Mutating a nanobody against a winged helix-turn-helix protein

Target, an ArnR1-like winged helix-turn-helix domain-containing protein from Capnocytophaga (possibly just one domain): MLLEEKIYLLQLIRDVNKGEEVSIPSIDRRIIRKYPEIIYQGKLKMYLSDLEEEGYLAFVDAITLQLTQKGKDCLTLYKPQQE

Starting nanobody: QVQLQESGGGLVQPGGSLRLSCAASGFTSSIKVMRWYRQAPGEEREFVAFIIVSDDSTNYADSVKGRFTISRDNGKNTLYLQMNSLKPEDTAVYFCVARFSWLSESWGQGTQVTVSS

Modelled complex:
């Protein structure tokens, strides 16, 4: 998973309901538009599971995500332009 | 691989308090999220609260916000639910749940809470 894909997924989850109890169906269409291979090659659950193991999010049930404080901090610290 | 045992349920008057405990044993390092659910007779199970193990962030059902507090005991793998200002509507069997992944979770057997005068 590329850094830009990781940041996009975390930003997308944050932008839906402030990263609280975000359903995977609620974000699928936006992922298809930006990174269609993530959906069409069946990579989404693998990428989300990797993010959970790294501590950026949690599966609160089989299809519902919660952004962790580490995930929120990652987005706050990520500045593509400094200065 | 993870066993959950709830305790602390009982009979209490309206406005009273109870503290539920859930002791986790086995391969507890795999737990990502812990949750409380409840179920009254003839009703579907209702989400109560969850805590994310990695950062202790919490969330609550609207019906219990401000009255219930979910927490964990450092070093004992014990989940708590402090229940204050109890109402008859809180009468239910309360279940502890540990989640390991998007596919995998374990449930306790439940503890009865009865709020009645």
């Amino acid at each position: 998973m590329l850094l830009e894909e990781k940041i996009y997924l975390l930003q997308l989850i944050r932008d839906v309901n402030k990263g609280e109890e975000v359903s995977i169906p609620s974000i699928d269409r936006r992922i298809i538009r930006k990174y269609p291979e993530i959906i069409y090659q069946g990579k989404l659950k693998m990428y989300l599971s990797d993010l959970e193991e790294e501590g950026y999010l949690a599966f609160v049930d089989a299809i519902t995500l919660q952004l962790t404080q580490k995930g929120k901090d990652c987005l706050t610290l990520y500045k593509p332009q400094q200065e | 691989q993870v066993q959950l045992q709830e305790s602390g349920g009982g009979l209490v008057q309206p406005g009273g308090s109870l503290r539920l405990s859930c002791a986790a044993s086995g391969f507890t390092s795999s737990i990502k999220v812990m949750r409380w659910y409840r179920q009254a007779p003839g009703e579907e199970r209702e989400f109560v609260a969850f805590i994310i193990v990695s950062d202790d962030s919490t969330n609550y059902a609207d019906s219990v916000k401000g009255r219930f507090t979910i927490s964990r005991d450092n070093g004992k793998n014990t989940l708590y639910l402090q229940m204050n200002s109890l109402k008859p509507e809180d009468t239910a069997v309360y279940f502890c749940v540990a989640r390991f992944s998007w596919l995998s979770e374990s449930w306790g057997q439940g503890t009865q809470v009865t709020v009645s005068s």

The site centers on the target's strand residues Ala58 to Asp61 and Gln66. Around them lie Lys45, Glu52, Glu53 and Gln69 in helices, and Glu21, Ala62 and Thr68 in loops. Numbering runs sequentially along each chain, without an antibody scheme. All structures and binding effects here are model predictions, and experiments might show otherwise. Each candidate is made from, and compared with, the best design so far, called the parent.

Does mutating the binder's Asp55 to Trp, in CDR2, cost affinity? Yes, a large loss is predicted. Asp55 rests against the target's Gln69 and hydrogen-bonds to its backbone, whereas the candidate has no reliable bound pose. A bulky indole is probably a poor substitute for a small hydrogen-bond acceptor.

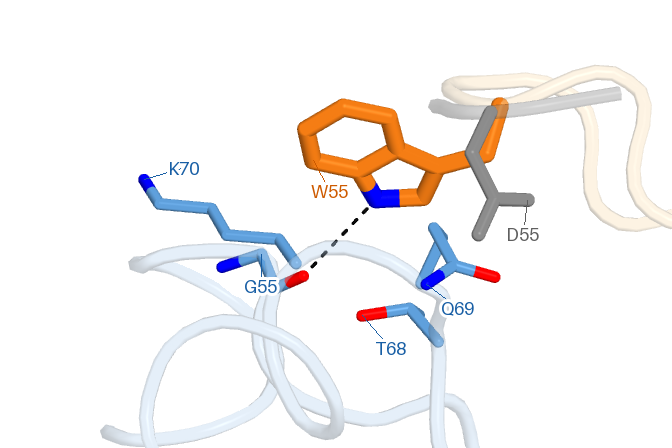
Asp55 to Trp near the target's Thr68, Gln69 and Lys70, with the old side chain gray, the new one orange and target residues blue. Here and below, any dashes link polar atoms that lie close in one sampled model; the description keeps to bonds found in a majority of the models.

Is Arg99 to Asn, in CDR3, bad news for binding? Yes, predicted binding suffers badly. Arg99 lies along the target's Val60 and Asp61 and hydrogen-bonds to the backbone of Phe59. With Asn, the binder cannot be placed with confidence, perhaps because the shorter side chain lacks the reach.

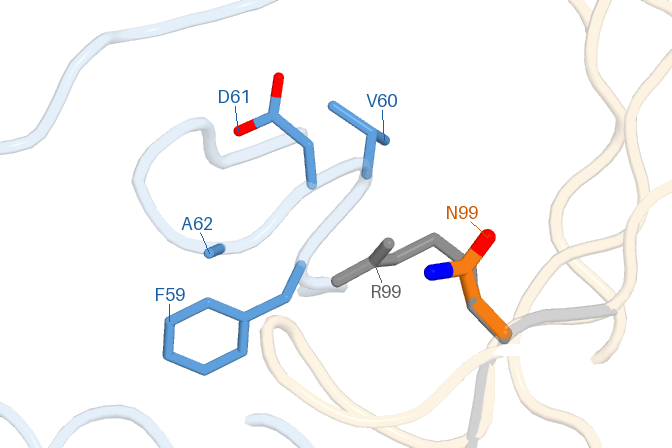
Arg99 to Asn, overlaid on the parent's pose, with target residues Phe59 to Ala62.

Does Arg35 to Lys, beside CDR1's other target-facing residues, tend to improve or spoil binding? It improves predicted binding, and this candidate becomes the parent. Arg35 both packs against the target's Val60 and hydrogen-bonds to its backbone, while Lys keeps only the bond. The slimmer side chain may fit more easily, though the contacts alone do not explain the gain.

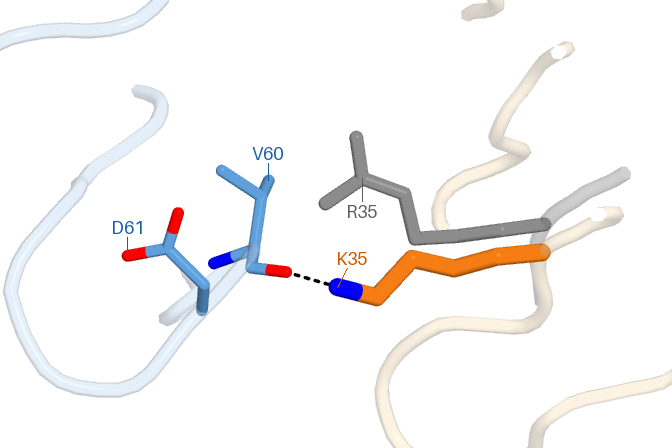
Arg35 to Lys beside the target's Val60 and Asp61.

Do Lys32 to Arg in CDR1 and Phe50 to His in CDR2 make the nanobody bind better? No, it is predicted to bind worse. Position 32 moves its salt bridge from the target's Glu53 to Glu52. Phe50 packs against the target's Glu21, Val60 and Gln66, whereas His keeps the Val60 contact and hydrogen-bonds to the other two. The binder's Ser57 also gains a bond to Gln66. Extra hydrogen bonds thus guarantee nothing, although either mutation could be responsible.

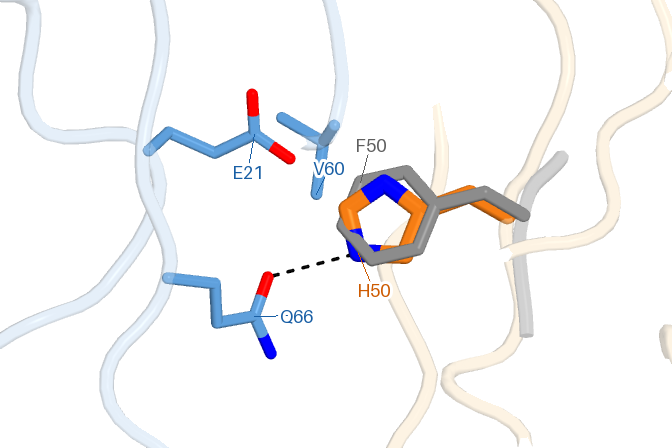
Phe50 to His among the target's Glu21, Val60 and Gln66.

Is binding better after Lys32 to Tyr and Val33 to Leu, both in CDR1, or not? It is not: the prediction is much worse, with no dependable pose. Tyr cannot replace the salt bridge from Lys32 to the target's Glu53. Val33 only grazes target residues Ala58 to Val60, and the larger Leu might crowd that strand. The two effects cannot be separated.

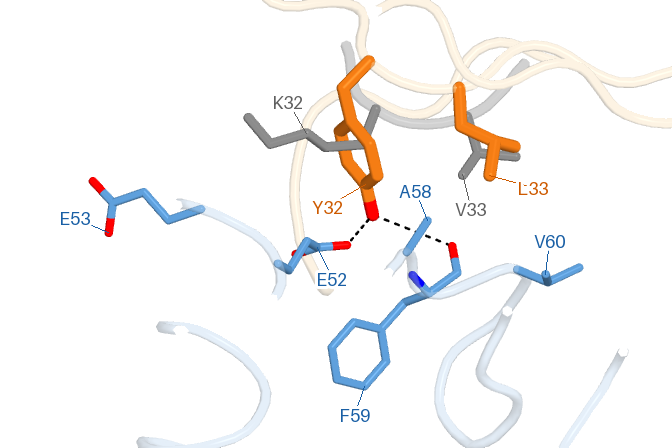
Lys32 to Tyr and Val33 to Leu near the target's Glu52, Glu53 and Ala58 to Val60.

Do Phe100 to Met and Trp102 to Arg, in CDR3, strengthen or weaken the complex? They strengthen it greatly in the prediction, and both join Lys35 in the new parent. Position 100 just brushes the target's Glu52 before and after. Arg102 retains the packing that Trp has against the target's Lys45 and Phe59, and adds packing and a backbone hydrogen bond at Ala62. These additions may outweigh the like charge of Lys45 nearby, but Met100 could also contribute.

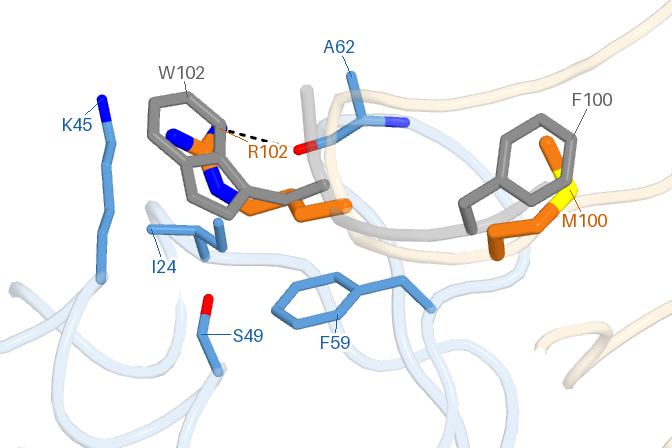
Trp102 to Arg and Phe100 to Met, with the target's Lys45, Phe59 and Ala62.

Does the candidate with Phe50 to Met and Ile52 to Val, both in CDR2, lose affinity? Yes, predicted affinity drops steeply. Of the three target residues that Phe50 covers, Met keeps only Val60. Ile52 sits against the target's Ala58 and Gln66, which Val hardly reaches. Together the mutations appear to thin the packing over the strands.

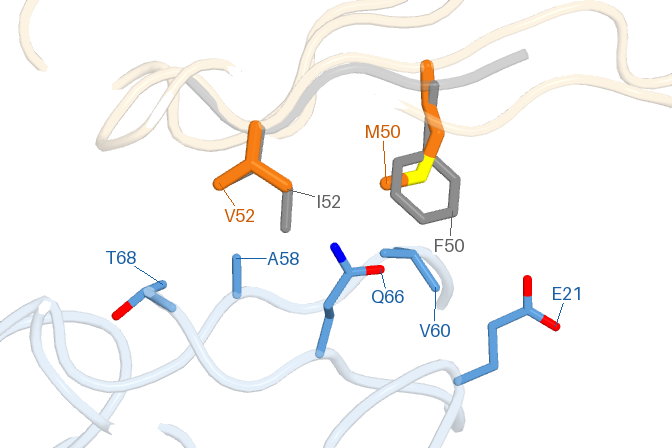
Phe50 to Met and Ile52 to Val facing the target's Glu21, Ala58, Val60 and Gln66.

Is Asn59 to Pro, in CDR2, bad news for binding? Yes, computed binding declines. The binder's Asn59 hydrogen-bonds to the target's Glu21, while Pro has no donor and only skims Gln66. A new bond from the binder's Ser57 to Gln66 apparently does not compensate, and Pro may also strain the backbone.

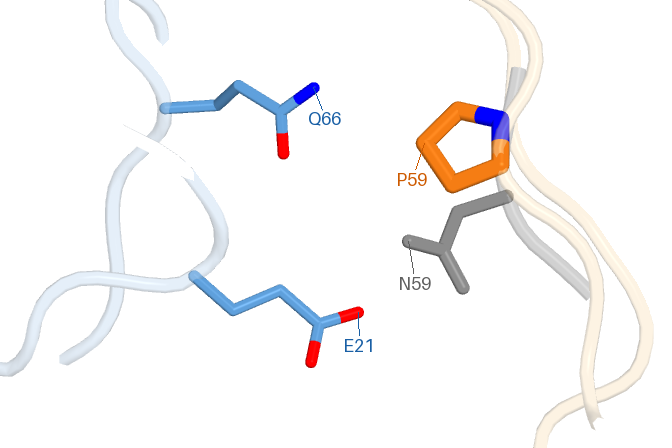
Asn59 to Pro near the target's Glu21 and Gln66.

Do Asp55 to His and Arg99 to Asp tend to improve or spoil binding? They are predicted to spoil it severely, and no convincing pose emerges. The pair removes the Asp that bonds to the target's Gln69 backbone and the Arg that, in this parent, bonds to the backbones of both Phe59 and Asp61. Acidic Asp99 might also be repelled by the target's Asp61, but neither mutation's share is known.

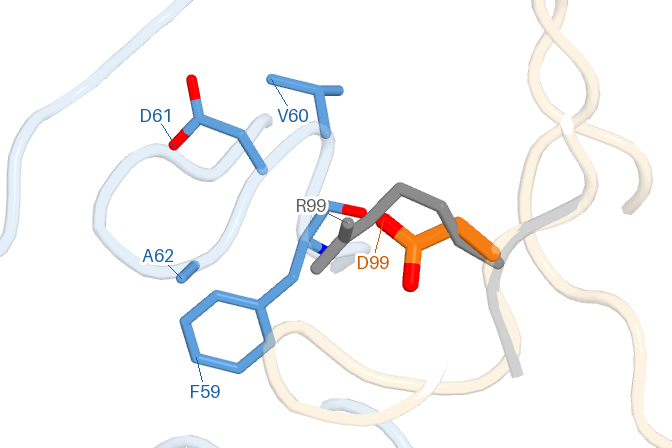
Arg99 to Asp, overlaid on the parent's pose, with target residues Phe59 to Ala62.

Does Phe50 to Asn make the nanobody bind better? No, predicted binding is weaker. Asn loses the ring's contact with the target's Glu21 and scarcely meets Val60 and Gln66, although the binder's Ser57 and Asn59 gain hydrogen bonds to Gln66. This single mutation suggests that the broad aromatic face is worth more than those bonds, which also fits the His and Met candidates.

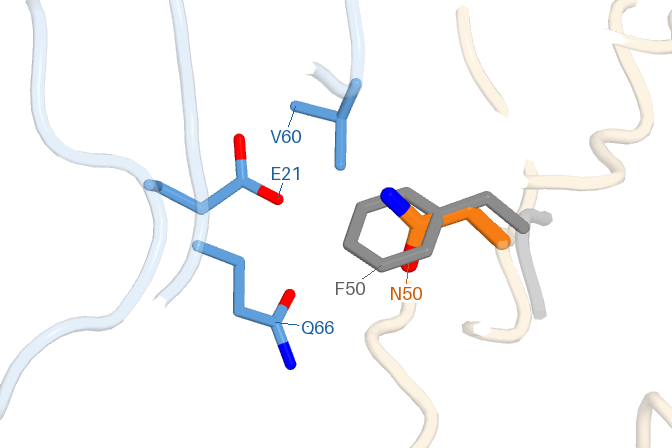
Phe50 to Asn with the target's Glu21, Val60 and Gln66.

Is binding better after Lys32 to Arg in CDR1 and Leu103 to Tyr in CDR3, or not? No, it is computed to be much worse. Lys32 lies against the target's Glu52 and Glu53 and forms a salt bridge with the latter, but Arg again engages only Glu52. Position 103 trades a faint contact with the target's Ala62 for one with Lys45. Arg32 appears in both this candidate and the His50 one, yet never alone, so its role stays uncertain.

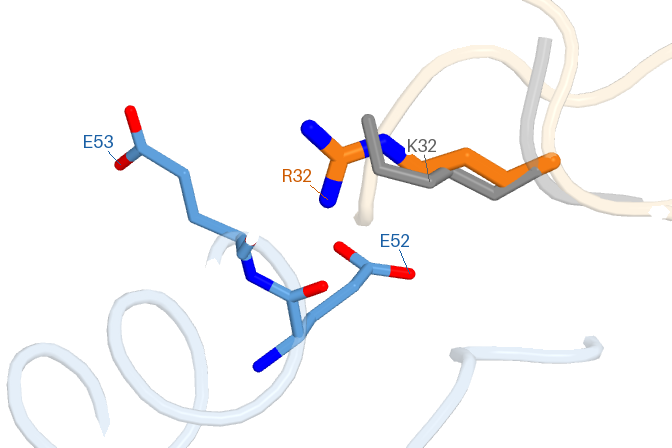
Lys32 to Arg beside the target's Glu52 and Glu53.

Does Ser101 to Ala, in CDR3, strengthen or weaken the complex? It weakens the modelled complex considerably. Ser101 has only a glancing contact with the target's Glu52, and Ala has no consistent contact. However, the binder's Arg99 gives up its packing against Val60 and Asp61, instead lying against Phe59 and forming a salt bridge with Glu52. The serine hydroxyl may therefore help hold the loop in shape.

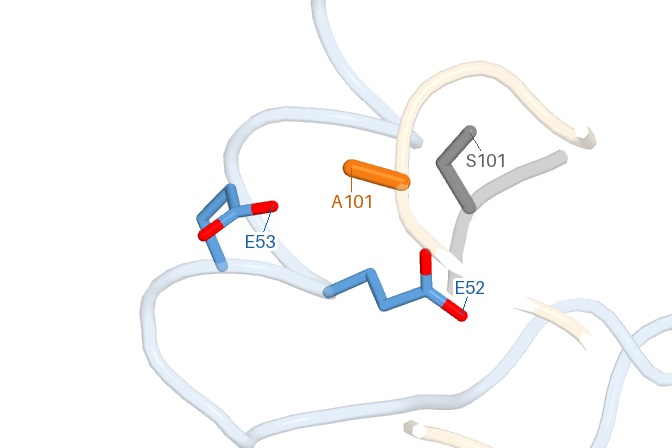
Ser101 to Ala near the target's Glu52 and Glu53.

Does the candidate with Ser54 to Gly in CDR2 and Arg102 to Ser in CDR3 lose affinity? Yes, the predicted loss is large, and the pose becomes uncertain. Ser54 is only lightly in touch with the target's Thr68, while Arg102 spans Lys45, Phe59 and Ala62. Shortening Arg102 seems the likelier cause, though Gly54 could also loosen its loop.

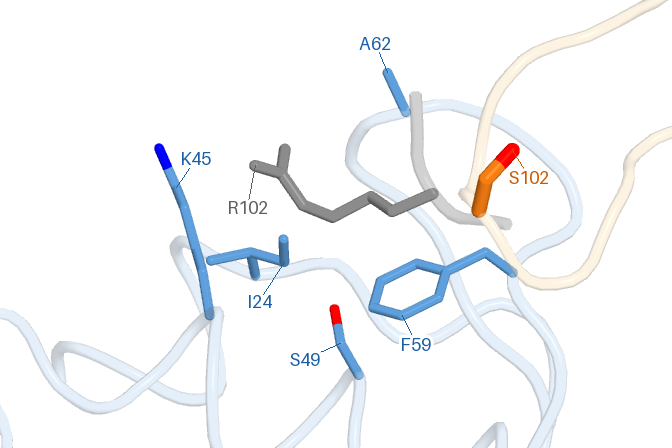
Arg102 to Ser, overlaid on the parent's pose, with the target's Lys45, Phe59 and Ala62.

Is Arg102 to Ile bad news for binding? Yes, predicted binding suffers heavily. Ile still packs against the target's Lys45 and Phe59 and removes the like-charge pairing, but it loses both the packing and the backbone bond at Ala62. Since the earlier Trp also lacks those contacts, reaching Ala62 is plausibly what favors Arg.

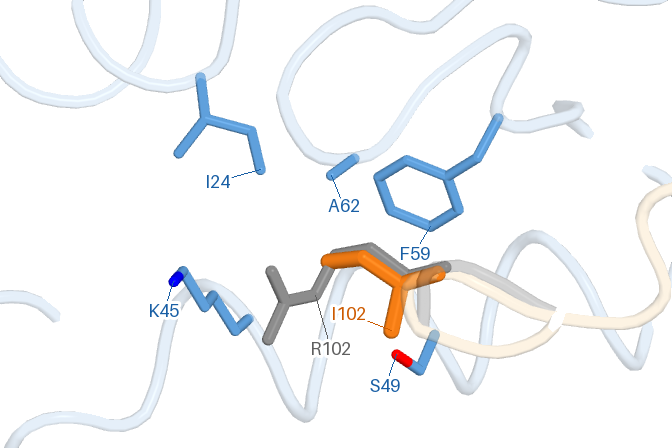
Arg102 to Ile with the target's Lys45, Phe59 and Ala62.

Does Ile52 to Thr tend to improve or spoil binding? It spoils predicted binding by a wide margin. Ile52 fits against the target's Ala58 and Gln66, while the smaller, more polar Thr keeps just a trace of contact with Ala58. As with Val, the side chain seems too short to fill the space.

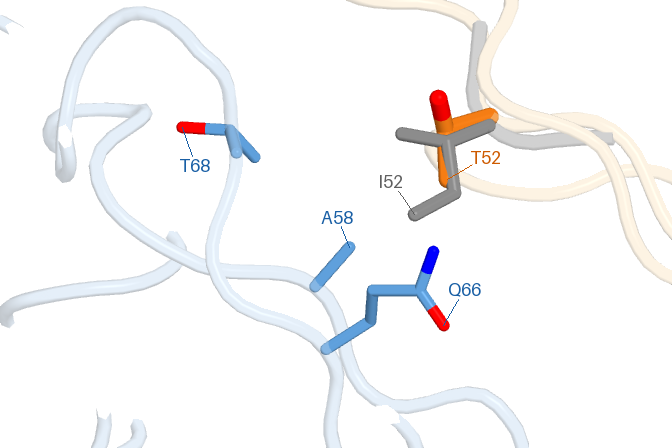
Ile52 to Thr near the target's Ala58, Gln66 and Thr68.

Does Asp55 to Met make the nanobody bind better? No, it is expected to bind much worse. Met settles against the target's Thr68, giving up Gln69 and its backbone bond. The binder's Phe50 also loses its packing on Gln66, and Ile52 its packing on Ala58, despite new hydrogen bonds from Ser57 and Arg102. Asp55 may help seat the whole of CDR2, consistent with the Trp and His candidates.

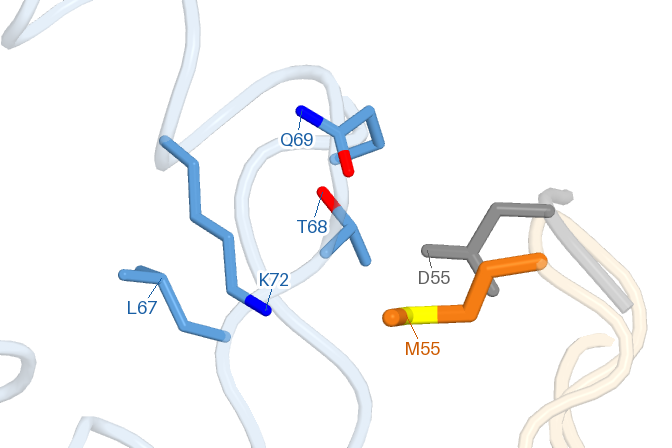
Asp55 to Met beside the target's Thr68 and Gln69.

Is binding better after Val33 to Ile in CDR1 and Ile52 to Pro in CDR2, or not? It is not: predicted binding falls sharply, with no trustworthy pose. Val33 makes only marginal contact with the target's Ala58 and Phe59. Pro is unlikely to reproduce the fit of Ile52 against Ala58 and Gln66, and it may distort CDR2, but Ile33 cannot be ruled out.

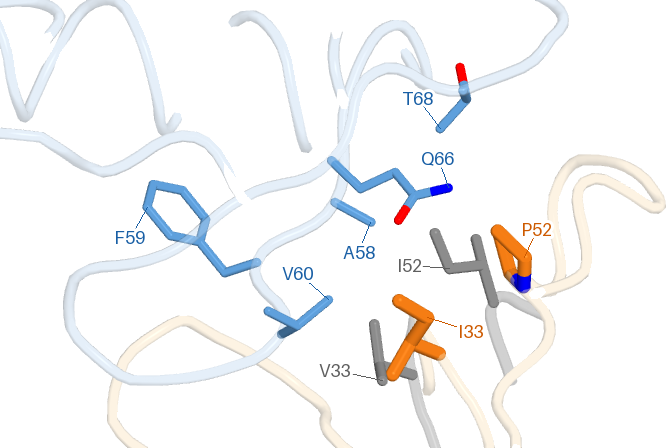
Val33 to Ile and Ile52 to Pro near the target's Ala58 to Val60 and Gln66.

Does Arg99 to Glu strengthen or weaken the complex? It greatly weakens the predicted complex, which no longer has a well-defined pose. Glu cannot donate the hydrogen bonds that Arg makes to the backbone of the target's Phe59 and Asp61. It also brings negative charge to an already acidic surface.

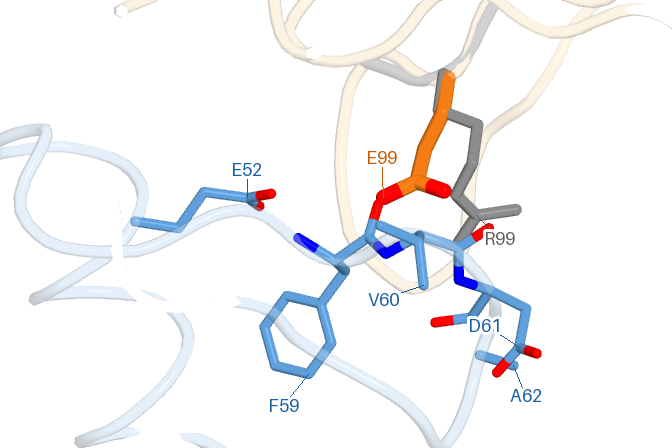
Arg99 to Glu, overlaid on the parent's pose, with the target's Glu52 and Phe59 to Ala62.

Does the Arg99 to Val candidate lose affinity? Yes, a large drop is predicted. Val only brushes the target's Phe59 and Val60 and makes neither backbone bond. Because neutral Val and Asn fare poorly just as the acidic residues do, repulsion cannot be the whole story, and the position probably needs a long hydrogen-bond donor.

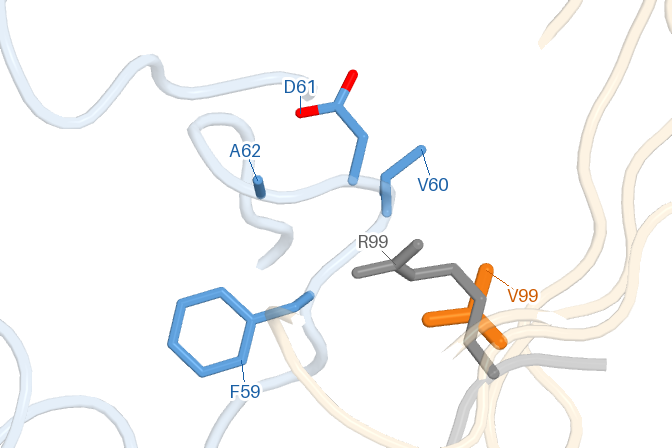
Arg99 to Val with target residues Phe59 to Ala62.

The best design overall carries Arg35 to Lys, Phe100 to Met and Trp102 to Arg. Its interface is modelled with confidence, and its predicted binding is far better than that of the starting nanobody.

Final nanobody: QVQLQESGGGLVQPGGSLRLSCAASGFTSSIKVMKWYRQAPGEEREFVAFIIVSDDSTNYADSVKGRFTISRDNGKNTLYLQMNSLKPEDTAVYFCVARMSRLSESWGQGTQVTVSS

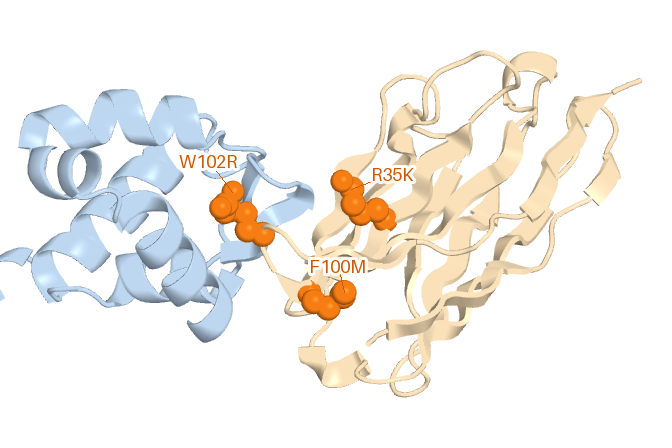
The whole final complex, with the target pale blue, the binder pale orange and the side chains that differ from the start as orange spheres.

Against this target, the predictions favor long, positively charged side chains that hydrogen-bond to the backbone from Phe59 to Ala62. The binder's Lys35 reaches Val60, Arg99 reaches Phe59 and Asp61, and Arg102 reaches Ala62. Next to these, they favor hydrophobic bulk over the target's strands, with aromatic Phe50 on Val60 and Gln66 and Ile52 on Ala58 and Gln66. Polar residues complete the binder's interface: Asp55 for the Gln69 backbone, Asn59 for Glu21 and, less certainly, Lys32 for Glu53. Ser101 is worth keeping despite its minimal contact.

The predictions disfavor short or acidic residues at binder position 99, shorter ones at 102, smaller or more polar ones at 50 and 52, bulky replacements for Asp55, and Pro at 59. They also caution against trading close packing or a bond to the target's backbone for new contacts elsewhere.